Q: The target is a bacterial CoA-transferase, and the surface this minibinder covers is a mix of loops, helices and strand, with aromatic patches among acidic side chains.

The target sequence is: MVAERKERIVSIEEAVSVIKDGDVVGLSGSVLFNQPAALARAVIQKGVKDLTLVMLTGGLVSDMLIGAGCVRKVVSTYMGIQDYAPICPNFQRAYMEGKIAYWECDFQHFHCTIKGAQWGMPYLLTKAGIGTDICRINPDLEEVEVDGTKWIKVPPTPIDVSLIYASKVDPYGNCIYEGSVFAEFILANATKRAIIVQAEEIVPNEYMRRDPRVVILGGPTRADYVVDVPYGAHPDEGPKYYAHDSEHVKEYVKAAKSPETFKEYLDKYVYGCKTQAEYLEAIGGITRLLTLRQSMI

The starting binder is: EIEEFSYFQKRFYNFFKRAKEVRDGGLTREEKMRYFRENRPEFREFFEQLHGFPFDDYEFDRELPYFIKRYIFR

In silico complex, binder last:
């Protein structure tokens, strides 16, 4: 017997209302692609504190959450914005001042810590990092010997809520990606309380059935909450929809050079924008959006 | 500073630094494409480690051209 389907489309405010102070929050995407920027701005507006952010590779969106004072700890393999900023500027300042912790790891450690949580393991083992300084830098990673071979023991990181970008989403939470995928599946699999997806567009379920092999999240990993947020990855790229906004990224990096200038950035683009539509006007409106779309082509 | 982070953070940083050198180093389009052809195994290993599973040729032939288009020829 197939259970009755429930439509999952909600407002962005309703979706982020489930996030609590101190939550472990997964963020999908990579550096300047597929990051859920609109959800992150809503988290900042809600004023959530003491978050642990978990992402494969951090970038502008995770840096913005740090600069807004929402974050206590980061779990990631990288925190940079390509050649715009080799190290995320708000992250760098907060880390150097001792205001946030950094659970630094390699790709293999990230996959182990998330999959270990999904599988309920006390740890997983990897050879990545043997012979490096990683265990000194991240003391949660421990060298052990099993049957005469050295391994690194990686503890699990349970995730409370995941914020995930997707290209097309149906009302029941099934997701398609037009570009590469970056940890969406493993984050969703390890999420205990809520999977929140922001979509470039909502499509009928029948669209998903045309070729189900392209559906990345669905079935047991379908979204619990779906928000319709066109251009919602901006200033990141939404693959096949629009290029990343290089001028906005430069403005962001300049603003992030100090807490005072970054407060001005947040006042303009986050606290001063009550809706995605107001945000899109603030960044240059339809003229800018058409330029970013044309740059994609 | 970057020197305060682990070996692994520097590795990812160096990936973008090298890609920037290829993008901005005065190479012709053909010379840029040759670089990626000659280094396919290195890129495949990087993407497989990043994503956490082995790629077949279909997955890799989708991933690498997309990166080239969006980062090198942007």
């Amino acid at each position: 017997m197939v259970a009755e389907r429930k439509e999952r489309i909600v407002s962005i405010e309703e979706a982020v209302s489930v996030i609590k102070d101190g939550d472990v929050v997964g963020l999908s995407g990579s550096v300047l692609f597929n990051q859920p920027a609109a959800l992150a701005r809503a988290v900042i507006q809600k004023g959530v504190k003491d978050l642990t952010l978990v992402m494969l590779t951090g970038g502008l969106v995770s840096d913005m959450l740090i600069g807004a004072g929402c974050v206590r700890k980061v779990v990631s393999t990288y925190m940079g914005i390509q050649d715009y900023a080799p190290i995320c500027p708000n992250f760098q300042r907060a880390y150097m001042e001792g205001k946030i912790a950094y659970w630094e790891c390699d790709f293999q450690h990230f996959h182990c810590t998330i999959k270990g949580a999904q599988w309920g393991m006390p740890y997983l083992l990897t050879k990545a990092g043997i012979g490096t300084d990683i265990c000194r830098i991240n003391p949660d990673l421990e060298e052990v010997e099993v049957d005469g071979t050295k391994w690194i023991k990686v503890p699990p990181t349970p995730i409370d809520v995941s914020l995930i970008y997707a290209s097309k989403v149906d009302p029941y939470g099934n997701c398609i990606y037009e570009g590469s995928v970056f940890a969406e599946f493993i984050l969703a699999n390890a999420t205990k309380r809520a999977i929140i997806v922001q979509a470039e567009e909502i499509v009928p379920n029948e669209y998903m059935r045309r070729d189900p092999r392209v559906v990345i999240l669905g079935g047991p990993t379908r979204a619990d909450y779906v928000v319709d947020v066109p251009y919602g990855a901006h200033p990141d790229e939404g693959p096949k929809y629009y290029a990343h906004d290089s001028e906005h990224v430069k403005e962001y990096v300049k603003a992030a050079k100090s807490p005072e200038t970054f407060k001005e950035y947040l006042d303009k683009y986050v606290y001063g924008c009550k809706t995605q539509a107001e945000y899109l006007e603030a960044i240059g409106g339809i003229t800018r959006l058409l330029t970013l779309r044309q740059s994609m082509i | 500073e970057i020197e305060e982070f682990s070996y692994f953070q520097k590795r990812f940083y160096n990936f973008f630094k090298r890609a920037k050198e290829v993008r901005d180093g005065g190479l012709t389009r053909e010379e840029k494409m040759r670089y990626f052809r000659e280094n396919r195994p290195e890129f495949r290993e990087f993407f497989e480690q990043l994503h956490g599973f082995p790629f077949d040729d279909y997955e890799f032939d989708r991933e690498l051209p997309y990166f080239i288009k969006r980062y090198i020829f942007r």

How do they fit together?

A: The binder's opening loop and first helix lie across target Tyr78, Ile87 and Tyr102. Its second helix meets target Phe107, and its far end reaches target Asp83 and Glu237. All structures and binding outcomes here are computed predictions, not measurements.

Q: What does E4P+L50R do in the first trial?

A: Binder Glu4 rests on target Met96, while Leu50 touches target Leu56 and Phe107. Predicted binding is weaker, so the start remains the parent sequence, the best design so far. No reliable pose emerges. A charged arginine probably suits that greasy patch poorly, though proline may also constrain the loop.

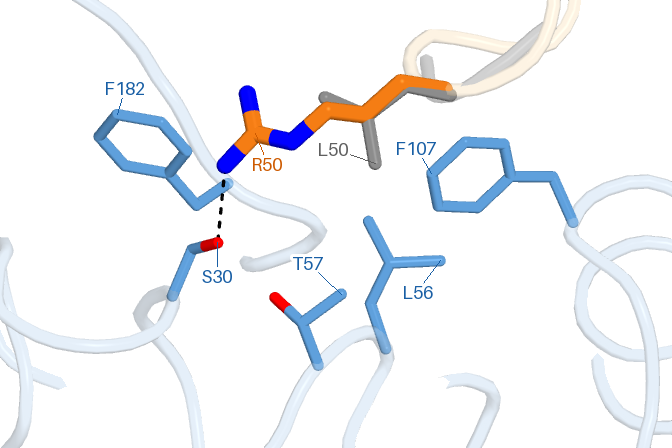
L50R near target Leu56, Phe107 and Phe182, with the old side chain gray, the new one orange and target residues blue. In every panel, a dashed line is a polar contact in that particular model; only those that persist from model to model count as bonds in the text.

Q: What about S6K+Q49I?

A: Binder Ser6 hydrogen-bonds to target Glu104 through both backbone and side chain, whereas Gln49 only grazes target Phe107 and His111. The modelled interaction gets weaker, and the binder's placement is uncertain. Lysine may be too long for serine's niche, despite the acid nearby.

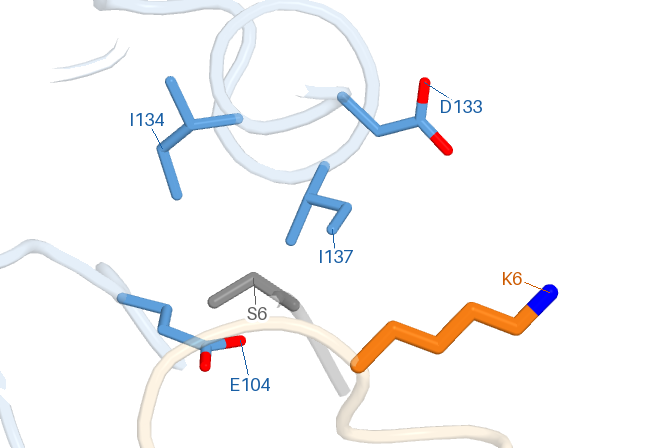
S6K beside target Glu104, Asp133, Ile134 and Ile137.

Q: And Q49H+R74L?

A: This pairs the peripheral Gln49 with binder Arg74, which forms a salt bridge to target Asp83 and leans on Tyr84. Predicted affinity is lower. There is no trustworthy pose, but removing the salt bridge is a plausible cause.

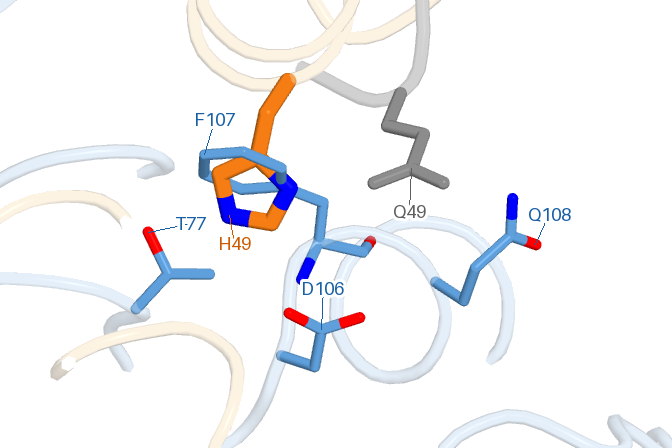
Q49H laid onto the earlier design's pose, near target Asp106, Phe107 and Gln108.

Q: How does G52L+R74E fare?

A: Binder Gly52 makes a backbone hydrogen bond to target His111, and Arg74 pairs with target Asp83. Binding is predicted to be weaker, with the pose unresolved. Glutamate could repel the aspartate, and leucine may strain a turn that glycine makes easily.

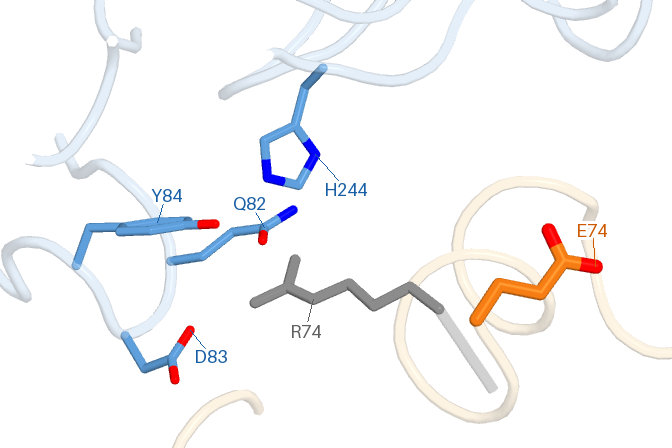
R74E with target Gln82, Asp83, Tyr84 and His244.

Q: What happens with Q49M+R62W?

A: Binder Gln49 skims target Phe107 and His111, and Arg62 skims target Gly179. Predicted affinity is about the same, and the parent sequence stays. Met49 still only brushes the target, while Trp62 finds no lasting partner. Some contacts elsewhere come and go, but these greasy side chains apparently have little to bury against.

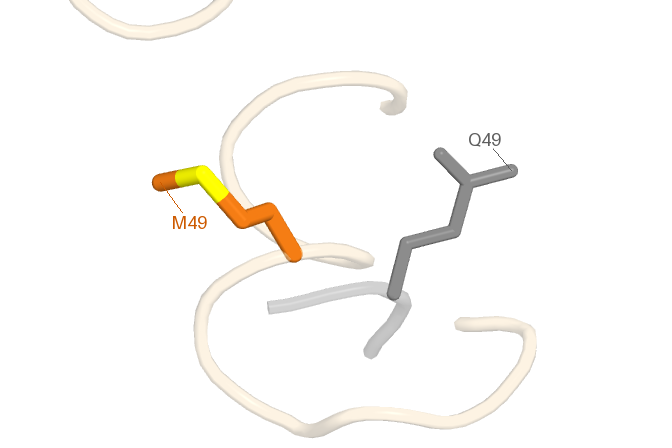
Q49M, with the old binder laid onto the new pose and no target residue close enough to draw.

Q: What about E4H+F12V+L50M?

A: Binder Glu4 touches target Met96, Phe12 meets target Thr57, Tyr78 and Phe107, and Leu50 lies against target Leu56 and Phe107. The modelled interaction gets stronger, making this the parent sequence. His4 retains its contact, Val12 keeps both aromatic partners, and Met50 additionally reaches target Phe182. Flexible methionine may fill that hydrophobic patch better, but no change is tested alone.

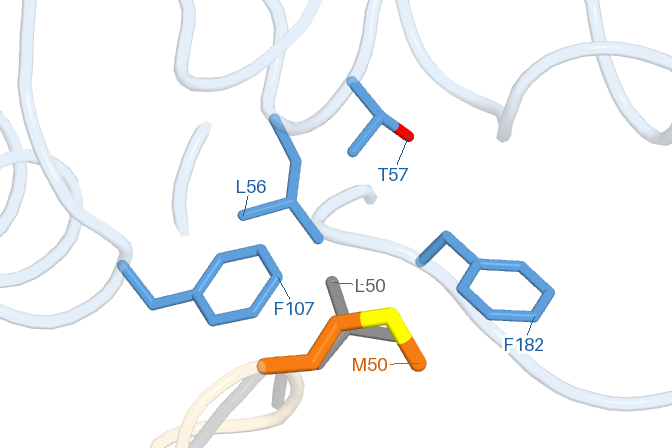
L50M among target Leu56, Thr57, Phe107 and Phe182.

Q: And Q9L+F16H+R23N?

A: Binder Gln9 hydrogen-bonds to target Tyr102 and the backbone of Thr77 and Tyr78. Phe16 covers target Tyr78 and Gln82, and Arg23 pairs with target Asp83. Predicted binding is weaker. Leu9 settles against target Tyr102 and Glu104, and His16 keeps the old neighbours, but Asn23 loses contact. Binder Tyr71 also loses its bond to Asp83, so a poorer hold on that acid may contribute.

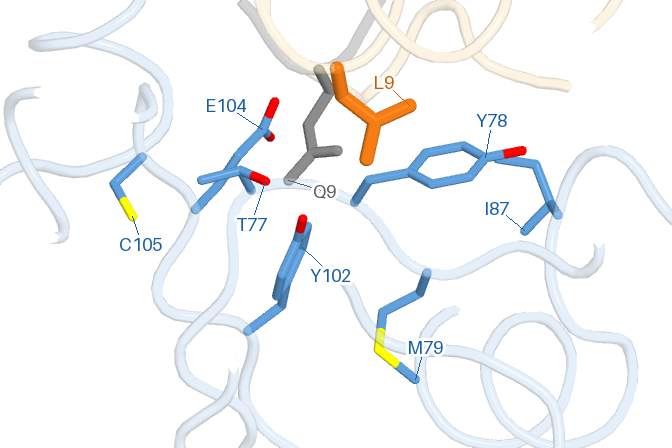
Q9L with target Thr77, Tyr78, Tyr102 and Glu104.

Q: What does E63L+Y71Q do?

A: Binder Glu63 hydrogen-bonds to target Ser180, while Tyr71 lies on target Gln82 and bonds to Asp83. This trial gives lower predicted affinity. Both replacements make only glancing contact. Leucine's side chain cannot hydrogen-bond, and glutamine probably lacks tyrosine's reach and flat face.

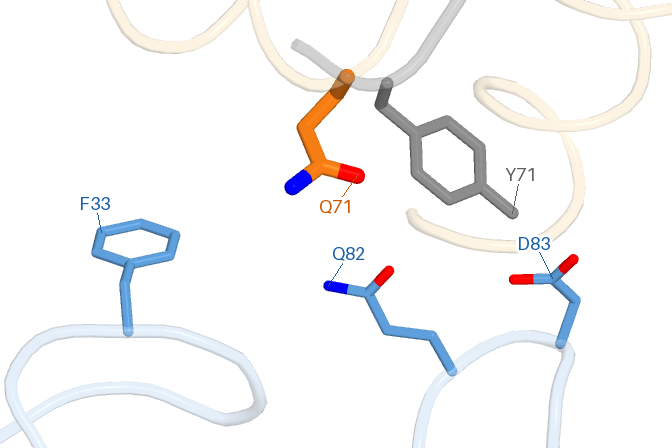
Y71Q near target Phe33, Gln82 and Asp83.

Q: How about V12F+R70S?

A: Binder Val12 touches target Tyr78 and Phe107, and Arg70 forms a salt bridge with target Glu237 while resting on Met296. The modelled interaction gets weaker. Phe12 regains target Thr57, and Ser70 meets target Phe33 and Gln82, but the salt bridge is gone, as is Tyr71's bond to target Asp83. Either those losses or the restored bulk could be responsible.

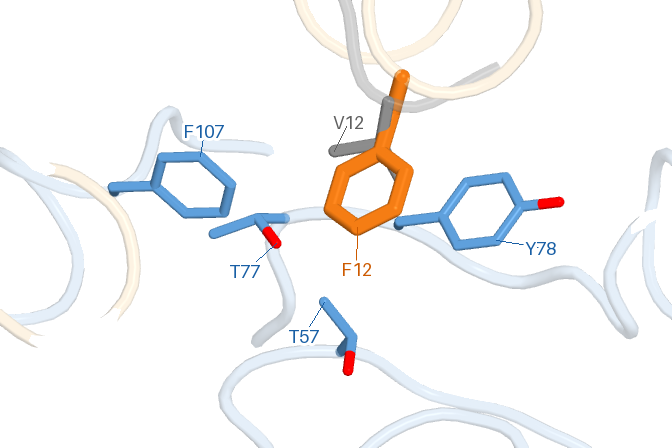
V12F beside target Thr57, Thr77, Tyr78 and Phe107.

Q: And F5M+R70T?

A: Binder Phe5 nestles among target Ile87, Phe91, Tyr95 and Tyr102, and Arg70 holds target Glu237. Affinity is predicted to be lower. The binder shifts, with Met5 touching target Pro86 and Ile87, and Thr70 touching target Phe33. Losing both the aromatic packing and the charge pair probably matters, though their shares are unknown.

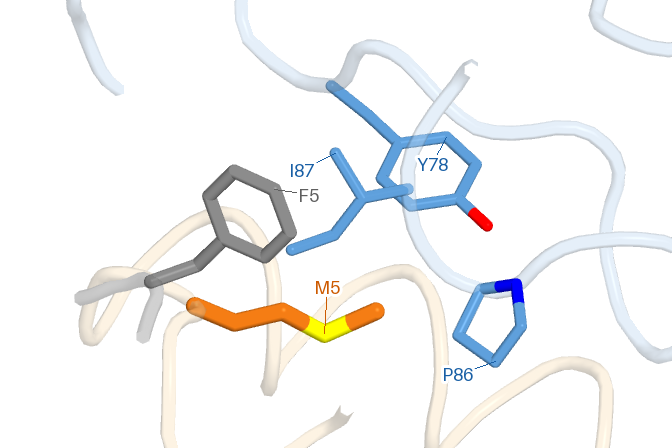
F5M near target Tyr78, Pro86 and Ile87, with the old binder laid onto the new pose.

Q: What comes of F46L+H51M+E63N?

A: Binder Phe46 contacts target Phe107, His51 contacts target Phe182, and Glu63 bonds to target Ser180. The result is weaker predicted binding. In a shifted pose, Leu46 loses contact, Met51 meets Phe107 instead, and Asn63 merely brushes target Ser180 and Val181. Together they may loosen the grip on that target loop.

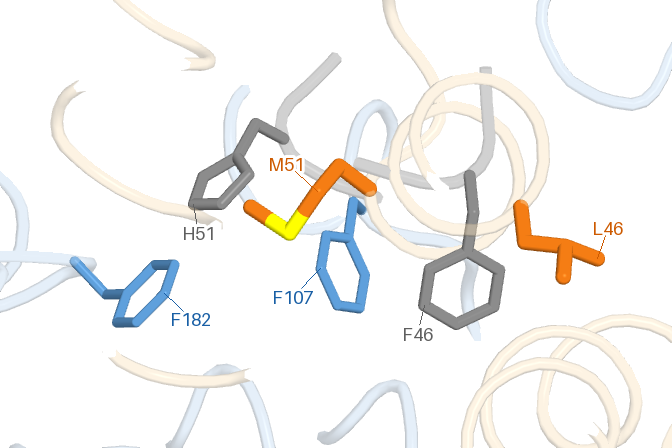
H51M and F46L near target Phe107 and Phe182, with the old binder laid onto the new pose.

Q: What about R23Y+R74F?

A: Both binder arginines form salt bridges with target Asp83, and Arg74 also bonds to target Gln82. Predicted binding is far weaker. No dependable pose shows the new contacts, but neutral rings cannot balance an acid's charge, which likely explains the drop.

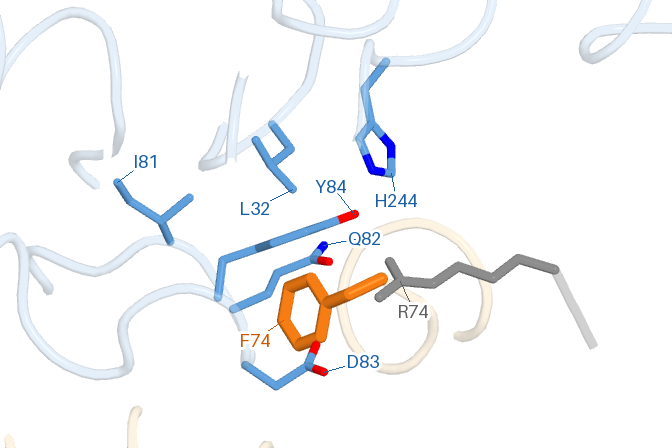
R74F laid onto the earlier design's pose, near target Gln82, Asp83, Tyr84 and His244.

Q: And H4Y+F16I+F46L?

A: Binder His4 sits on target Met96, Phe16 on target Tyr78 and Gln82, and Phe46 on target Phe107. Predicted affinity is much lower, and the binder cannot be placed with confidence. Replacing broad rings with smaller branched side chains may leave gaps, though Tyr4 could also contribute.

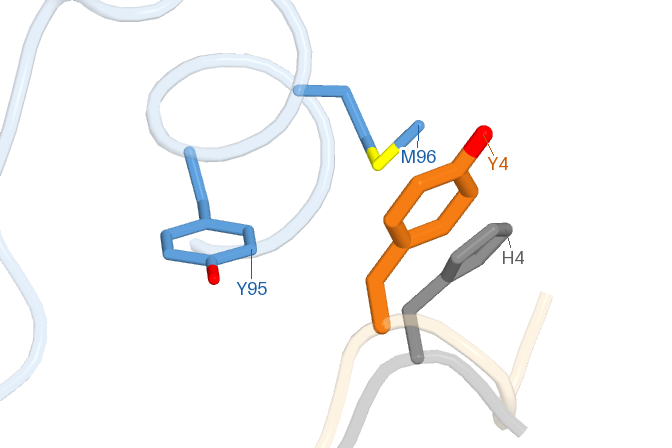
H4Y beside target Tyr95 and Met96.

Q: What does F8H+R62E do?

A: Binder Phe8 lies against target Asp106, Gly129, Thr132 and Ile134, while Arg62 has no stable partner on the target. Predicted binding is stronger, and both changes join the parent sequence. His8 now touches target Thr77, Asp106 and Phe107. Binder Tyr7 takes over target Gly129 and Thr132 and hydrogen-bonds to Asp106, although binder Arg11 loses its salt bridge there. The smaller, more polar ring may make room for Tyr7. Glu62 makes no steady contact, but an indirect effect remains possible.

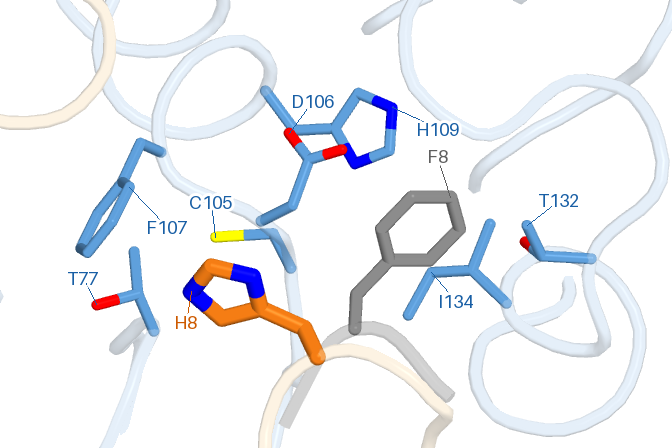
F8H among target Thr77, Asp106, Phe107, Thr132 and Ile134.

Q: How does Q9F+Y13M fare?

A: Binder Gln9 bonds to target Tyr102 and the Thr77 backbone and touches Tyr78 and Glu104, while Tyr13 rests on target Pro86. Predicted affinity is higher, so this becomes the parent sequence. Phe9 fits among target Tyr78, Met79, Ile87, Tyr102 and Glu104, with a backbone hydrogen bond to Glu104. Met13 meets target Tyr78 and Ile87. Together they seem to fill a largely hydrophobic hollow well enough to outweigh glutamine's lost bonds.

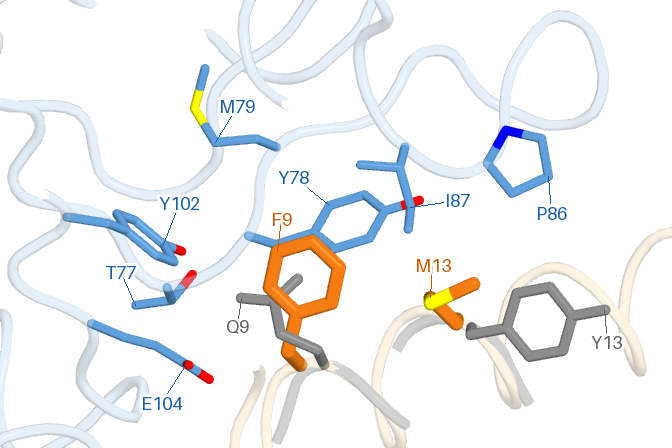
Q9F+Y13M with target Tyr78, Met79, Pro86, Ile87, Tyr102 and Glu104.

Q: Which design is best overall?

A: It carries E4H+F8H+Q9F+F12V+Y13M+L50M+R62E. Its predicted binding is far stronger than the start's, and its interface is modelled with confidence.

Its sequence is: EIEHFSYHFKRVMNFFKRAKEVRDGGLTREEKMRYFRENRPEFREFFEQMHGFPFDDYEFDEELPYFIKRYIFR

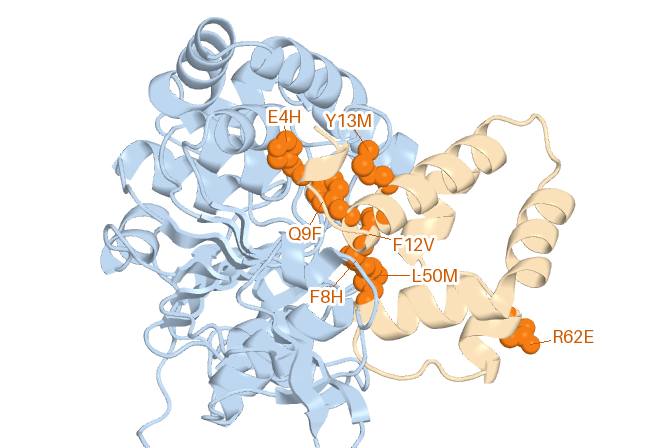
The whole final complex, with the target pale blue, the binder pale orange and side chains that differ from the start as orange spheres.

Q: What does this target want from a binder?

A: The predictions favor close hydrophobic packing flanked by partners for the target's acids, though each preference is inferred from changes made in groups. For packing, they favor binder rings at Phe5, Phe9 and Phe16, with Val12 and Met13 alongside, covering the surface around target Tyr78, Ile87 and Tyr102. Binder Phe46 and Met50 suit the patch around target Phe107, while the polar rings of Tyr7 and His8 suit target Asp106.

For polar contacts, they favor keeping binder Arg23, Tyr71 and Arg74 around target Asp83, and Arg70 opposite target Glu237. Small residues fit where the binder's backbone bonds: Ser6 to target Glu104, and Gly52 to target His111.

They argue against neutralizing or reversing those arginines, putting a charge at binder position 50, enlarging Ser6 or Gly52, or removing the rings at positions 5, 16, 46 and 71. Greasier side chains at the peripheral positions 49 and 62 bring no predicted gain.